Researcher: What is the target, and where does the binder sit on it?

Modeller: It is a DUF3253 domain-containing protein from Alphaproteobacteria, and the chain used may be a single domain of it. The site combines greasy helix surface with loops, one of them rich in acidic residues near the end of the chain. The binder is a nanobody.

Researcher: These are the two chains, each numbered sequentially from its first residue.
Target: MTDPRAATLSLLAHRAPEATICPSEVARAISPDWRGAMPAVHFAIDGLVRDGLVRLSWKGQRLATRSGPYRIGHPDED
Starting binder: QVQLQESGGGLVQAGGSLRLSCAASGNSFSLKNMGWYRQAPGKEREFVAAILGRDILIYADSVKGRFTISRDNAKNTVYLQMNSLKPEDTAVYYCASLGRGYWGQGTQVTVSS

Predicted structure:
Amino acid sequence: MTDPRAATLSLLAHRAPEATICPSEVARAISPDWRGAMPAVHFAIDGLVRDGLVRLSWKGQRLATRSGPYRIGHPDED
Amino acid sequence: QVQLQESGGGLVQAGGSLRLSCAASGNSFSLKNMGWYRQAPGKEREFVAAILGRDILIYADSVKGRFTISRDNAKNTVYLQMNSLKPEDTAVYYCASLGRGYWGQGTQVTVSS
């Protein structure tokens, strides 16, 4: 029963500094029913993006908005 | 580019304390997302602590309550205060910029029993 926002930041911190993770990794960290947790994970990640705490990408390209598949990373500096 | 330099390592007895510093130099670089990692001989590098954004702090379970990460933007420096040190904390400690993936060269910490 882990907060998806906190789980996202913790998972990223535990990886290499330049690494990305996928949202299913977050869902698996917070729930044995990870597919059921996906909507809550997506919602939390949208909040992290708004707060400037993560950045989204797909196939190495930065995403401005979440649409379709994505990976989650630390934000690049300003 | 940013250059990161750790300092403050050394030999200390178990139960002792050290403060590591990570000085950033180069262009004007934000210290918003910084982390400390460590690597003991024969082991994979592991996460120690991170400071994200304004003041979100994350610690590995093995160091919670003993280590404190902090940032001094005026000095362009990130610190790791290490208290109640154990022999298991022996490692080379690295600071890193999160996202961009720049690493310092590391500072050796050795905790004797």

Modeller: On the target, the site includes Leu9, Ala13 and His14 in helices, and Pro17, Leu53, His74 and Glu77 in loops. On the binder, CDR2 residues Leu52, Ile56 and Ile58 cover Leu9 and its neighbours. CDR3 places Leu98 against Pro17 and His74, pairs Gly99 backbone to backbone with Pro17, and rests Arg100 on Glu77. Framework residues Tyr37, Phe47 and Trp103 complete the contact. All structures here, and every statement about binding, are computed predictions; nothing has been measured, so real binding remains unknown.

Researcher: Thinking about arginine in place of Leu98, in CDR3. Leucine packs against the target's Pro17 and His74. Worth it?

Modeller: Probably not; predicted binding falls by a large margin, and the running best stays as it is. The model finds no reliable placement for this variant, so there are no new contacts to interpret. A likely reason is that a long, charged side chain suits this largely nonpolar contact poorly.

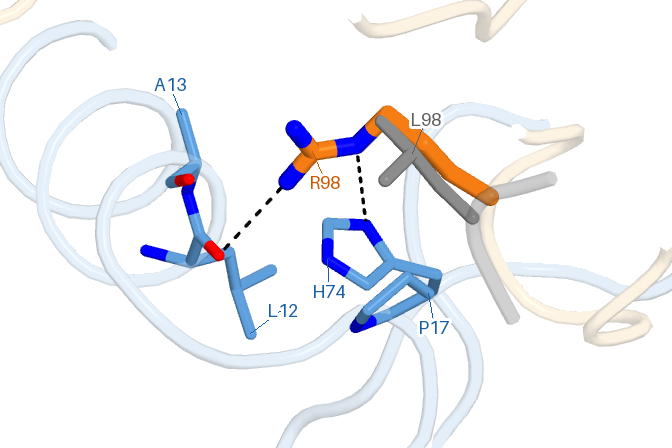
Arginine in place of Leu98, with the new side chain in orange, the old one in gray and the target's Leu12, Ala13, Pro17 and His74 in blue. The close-ups each come from a single predicted structure, whose polar contacts are dashed; the description keeps to bonds found in a majority of the models.

Researcher: Next, glutamine in place of Arg100, also in CDR3. Arginine lies against the target's Glu77. Is this variant a poorer binder than the running best?

Modeller: Yes, a poorer binder is predicted, so the change is dropped. Glutamine only grazes Asp76, Glu77 and Asp78. It is polar but uncharged, so it probably gives up the attraction arginine has for this acidic stretch.

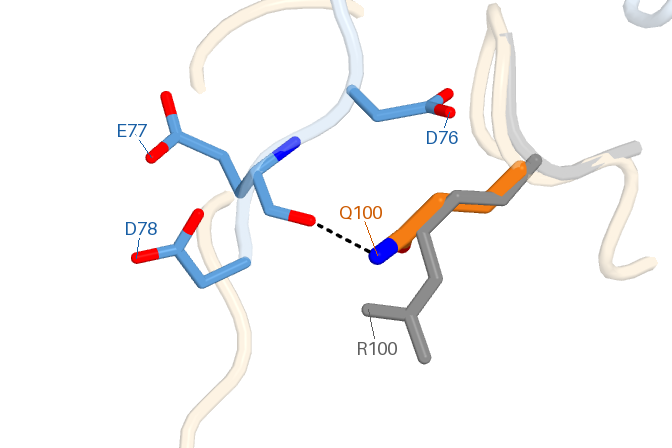
Glutamine in place of Arg100, near the target's Asp76, Glu77 and Asp78.

Researcher: Imagine a version that differs only by phenylalanine in place of Leu52, in CDR2. Leucine packs against the target's Leu9. How would its affinity compare?

Modeller: Higher affinity is predicted, and this variant becomes the running best. Phe52 reaches Leu9, Ala13 and His74. Nearby, the binder's Asn33 gains hydrogen bonds to His74 and to the backbone of Leu53, while Tyr37 loses one to the backbone of Arg15 and Ile56 loses its packing on Leu53. The larger aromatic side chain probably covers more of this greasy patch.

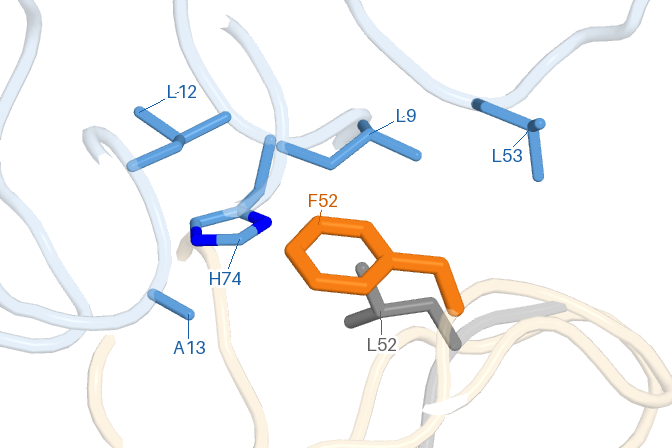
Phenylalanine in place of Leu52, with the target's Leu9, Leu12, Ala13, Leu53 and His74.

Researcher: Staying at that position, take glycine in place of Phe52, which now touches Leu9, Ala13 and His74. Is the binder worse for it?

Modeller: Yes, it is predicted to bind far worse, and Phe52 is kept. The binder settles in a different pose, with Gly52 only brushing Leu53. Glycine has no side chain to fill the patch, which probably costs the binder an anchor.

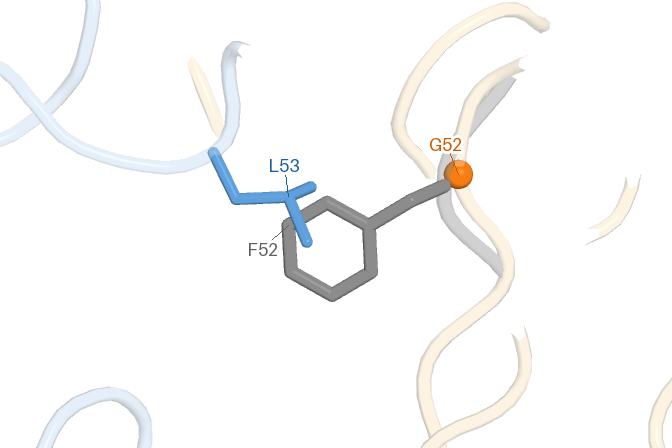
Glycine in place of Phe52, with the old binder laid onto the new pose and the target's Leu53 shown.

Researcher: Consider glutamate in place of Ile58, at the end of CDR2. Isoleucine packs against the target's Leu9, Ser10 and Ala13. Worth it?

Modeller: Probably not; a drop in binding is predicted, and Ile58 stays. Glu58 keeps contact with Ser10 alone. A negative charge is likely a poor match for the nonpolar surface of Leu9 and Ala13.

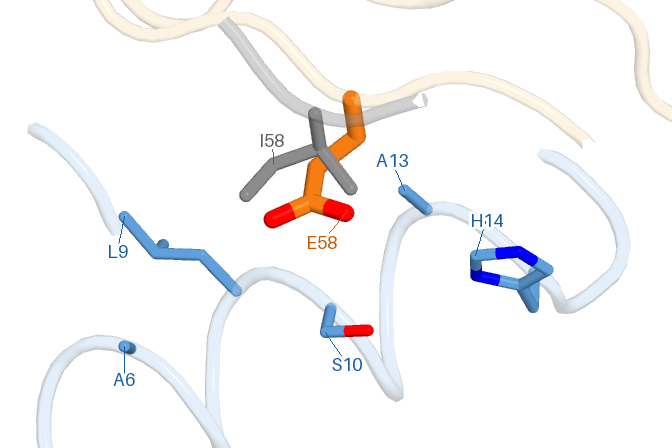
Glutamate in place of Ile58, with the target's Ala6, Leu9, Ser10, Ala13 and His14.

Researcher: In CDR1, what about histidine in place of Lys32? The lysine packs against the target's Glu77. Is this variant a poorer binder than the running best?

Modeller: No, a better binder is predicted, and the change is carried forward. His32 leaves Glu77 and packs against Pro75 instead. The flat aromatic ring may suit the proline, and that seems to outweigh losing lysine's charge beside an acidic residue.

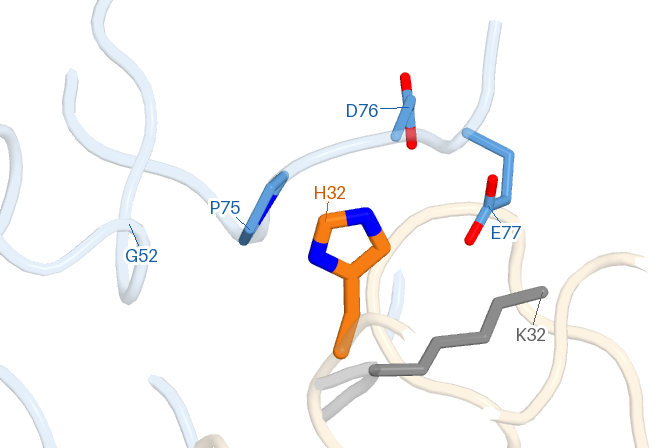
Histidine in place of Lys32, with the target's Gly52, Pro75, Asp76 and Glu77.

Researcher: Right beside it, imagine only methionine in place of Leu31. The leucine makes slight contact with the target's Glu77. How would affinity compare?

Modeller: Roughly unchanged affinity is predicted, so the running best stands. Met31 has no lasting contact with the target, and Arg100 loses a salt bridge with Asp78. Both side chains are nonpolar and neither is a real part of the interface, which probably explains the small effect of the swap.

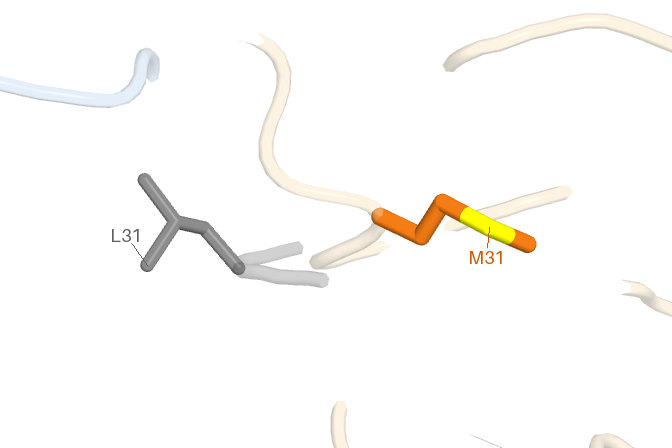
Methionine in place of Leu31, with the old binder laid onto the new pose and no target residue close enough to be drawn.

Researcher: Back in CDR2, consider threonine in place of Ile56, which lightly touches the target's Arg5, Leu9 and Leu53. Is the binder worse after this change?

Modeller: No, it is predicted to bind better, and Thr56 joins the running best. Threonine packs against Leu53, and Phe52 now reaches Leu53 too. Arg100 loses its salt bridge with Asp78, yet the prediction still improves. Threonine is the smaller side chain, which may let both residues share Leu53.

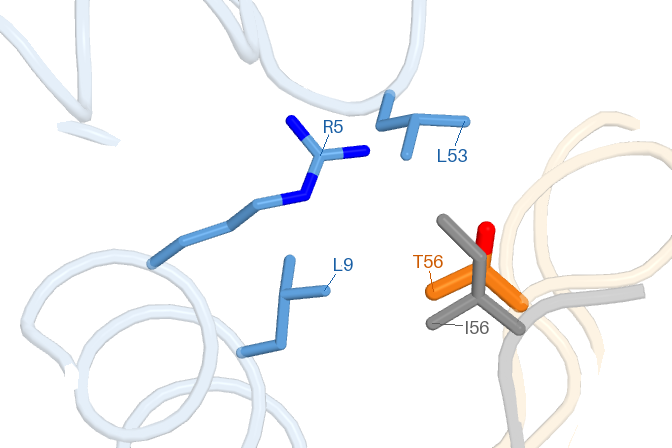
Threonine in place of Ile56, with the target's Arg5, Leu9 and Leu53.

Researcher: Thinking about leucine in place of Gly53, between those two CDR2 residues. The glycine just touches the target's Leu53. Worth it?

Modeller: Probably not; predicted binding falls steeply, and Gly53 stays. The new leucine packs against the target's Gly52, but His32 loses Pro75 and Thr56 loses the target's Leu53. The added bulk probably disturbs its neighbours more than its own contact repays.

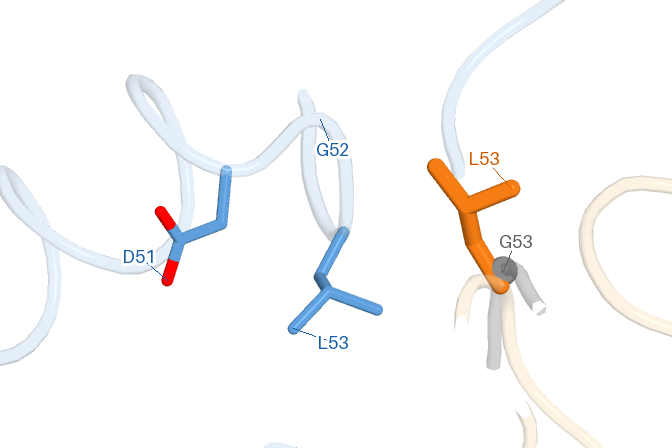
Leucine in place of Gly53, with the target's Asp51, Gly52 and Leu53.

Researcher: In CDR1, there is threonine in place of Ser30, which has marginal contact with the target's Glu77. Is this variant a poorer binder than the running best?

Modeller: No, an equivalent binder is predicted, and the running best is unchanged. Thr30 holds no stable contact, though Arg100 picks up a salt bridge with Glu77. Serine and threonine are both small and polar, so a minor effect at the rim is unsurprising.

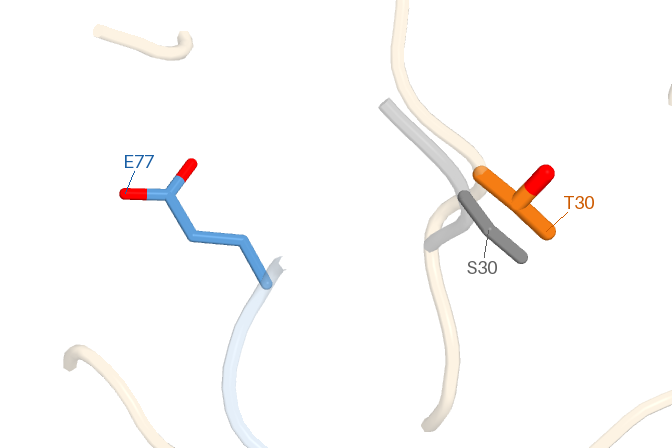
Threonine in place of Ser30, with the target's Glu77.

Researcher: Imagine a version with only valine in place of Ile58. In the running best, isoleucine packs against the target's Leu9 and Ser10. How would its affinity compare?

Modeller: Comparable affinity is predicted, so Ile58 remains. Val58 packs against the same two residues. It is slightly smaller but still nonpolar, which is probably what this spot needs, in contrast to the charged glutamate.

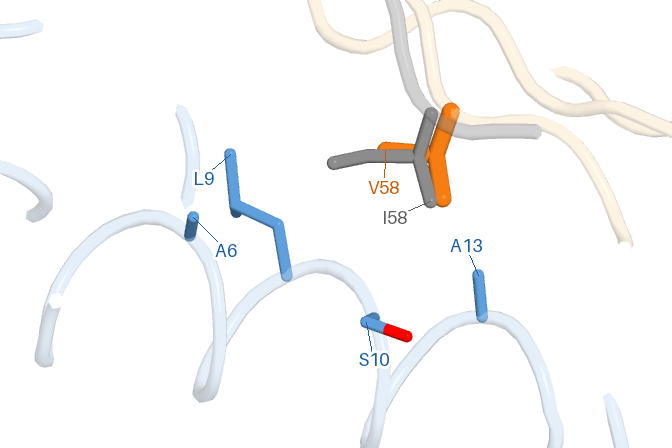
Valine in place of Ile58, with the target's Ala6, Leu9, Ser10 and Ala13.

Researcher: With the neighbours now altered, try leucine in place of Phe52. The phenylalanine packs against the target's Leu9, Ala13, Leu53 and His74. Is the binder worse than the running best?

Modeller: Yes, it is predicted to bind much worse, and Phe52 stays. Leu52 keeps only Leu9. Also gone are His32 on Pro75, Thr56 on Leu53, and Asn33's hydrogen bond to the backbone of Leu53. Leucine is nonpolar but smaller, so it probably cannot cover the patch that the aromatic ring fills.

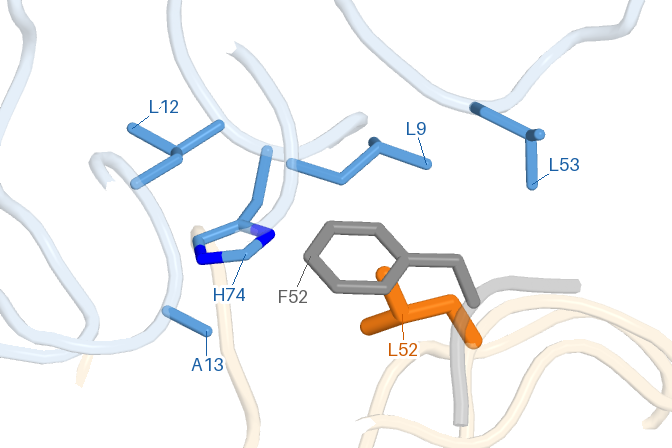
Leucine in place of Phe52, with the target's Leu9, Leu12, Ala13, Leu53 and His74.

Researcher: Thinking about glutamine in place of Asn33, in CDR1. The asparagine hydrogen-bonds to the target's His74 and to the backbone of Leu53. Worth it?

Modeller: Probably not; a large loss of binding is predicted, and Asn33 is retained. Gln33 keeps the bond to the backbone of Leu53 and packs against Pro75, but loses the one to His74. His32 leaves Pro75 and Phe52 leaves Leu53, while Tyr37 gains packing on Pro17. The same amide on a longer side chain probably fits less well among these neighbours.

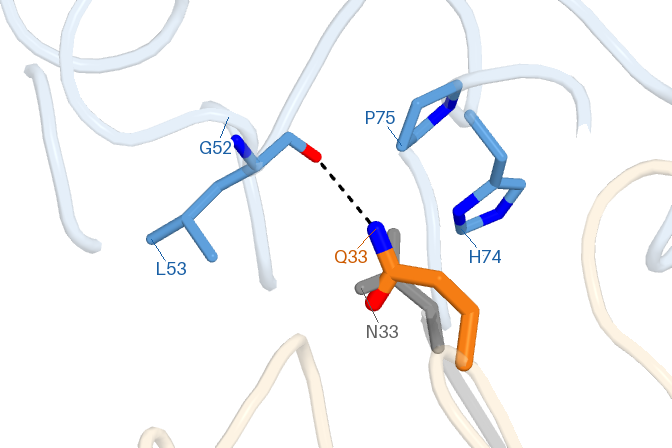
Glutamine in place of Asn33, with the target's Gly52, Leu53, His74 and Pro75.

Researcher: In CDR3, take tyrosine in place of Gly101, which lightly touches the target's Pro17 and Glu18. Is this variant a poorer binder than the running best?

Modeller: Yes, a poorer binder is predicted, and Gly101 stays. Tyr101 packs against Glu18, and Arg100 gains a salt bridge with Glu77. Those contacts look favourable, so they do not explain the decline.

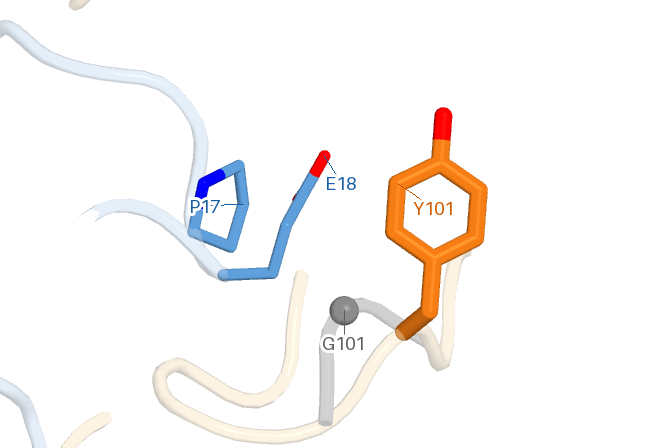
Tyrosine in place of Gly101, with the target's Pro17 and Glu18.

Researcher: Imagine a version with only serine in place of Gly53, a much smaller addition than leucine. The glycine just touches the target's Leu53. How would its affinity compare?

Modeller: Far lower affinity is predicted, so Gly53 is kept again. Ser53 makes only light contact with Gly52 and Leu53. Arg54 gains contacts with Asp51, including a hydrogen bond to its backbone, and Tyr37 packs against Pro17, but Thr56 loses Leu53, as it does with leucine at 53. Even a small side chain here seems to disturb that neighbouring contact.

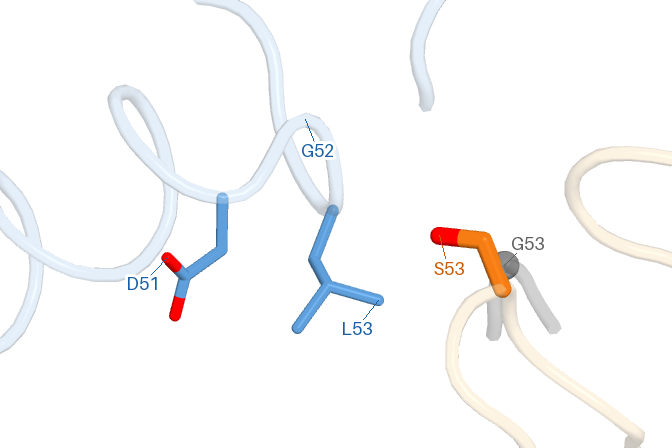
Serine in place of Gly53, with the target's Asp51, Gly52 and Leu53.

Researcher: And asparagine in place of Gly101, where the glycine has its light contact with the target's Pro17 and Glu18? Is the binder worse after this change?

Modeller: Yes, it is predicted to bind worse, and the running best is unchanged. Asn101 packs against Glu18, while His32 loses Pro75. As with tyrosine, more contact with Glu18 brings no predicted benefit, and the contacts give no clear reason.

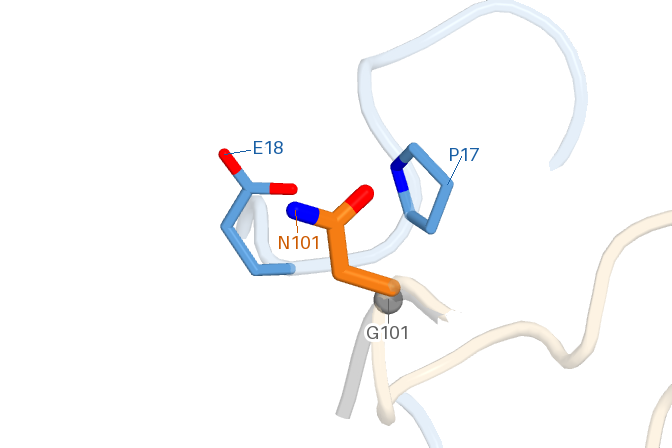
Asparagine in place of Gly101, with the target's Pro17 and Glu18.

Researcher: Which design is best overall, then?

Modeller: The one carrying His32, Phe52 and Thr56 together. It is predicted to bind far better than the starting binder, and its modelled interface is confident.
Final binder: QVQLQESGGGLVQAGGSLRLSCAASGNSFSLHNMGWYRQAPGKEREFVAAIFGRDTLIYADSVKGRFTISRDNAKNTVYLQMNSLKPEDTAVYYCASLGRGYWGQGTQVTVSS

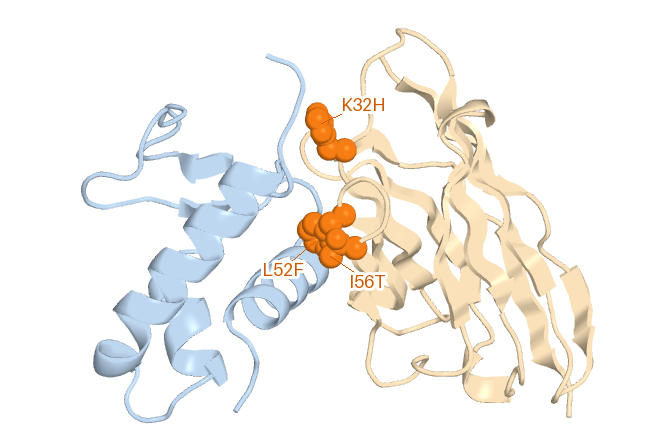
The whole final complex, with the target in pale blue, the binder in pale orange and the side chains that differ from the start as orange spheres.

Researcher: What does this target want from a binder?

Modeller: The predictions favor a large aromatic side chain at 52, over the target's Leu9, Ala13, Leu53 and His74; leucine and glycine both fall short of phenylalanine there. Position 58 wants a nonpolar side chain, isoleucine or valine, and not glutamate. Asn33 should stay, since even glutamine is predicted to cost a lot. Threonine at 56 is favored over isoleucine against Leu53, and histidine at 32 over lysine, beside Pro75.

In CDR3, Leu98 suits Pro17 and His74, where arginine does not, and a positive charge at 100 suits the acidic end of the target better than neutral glutamine. Glycine is favored at 53 and 101: both side chains tried at each position are predicted to hurt, though the cause at 101 is unclear. Positions 30 and 31 appear tolerant of the similar residues tried. Tyr37, Phe47, Gly99 and Trp103 also contact the target, but no change tests them, so their importance is still an open question.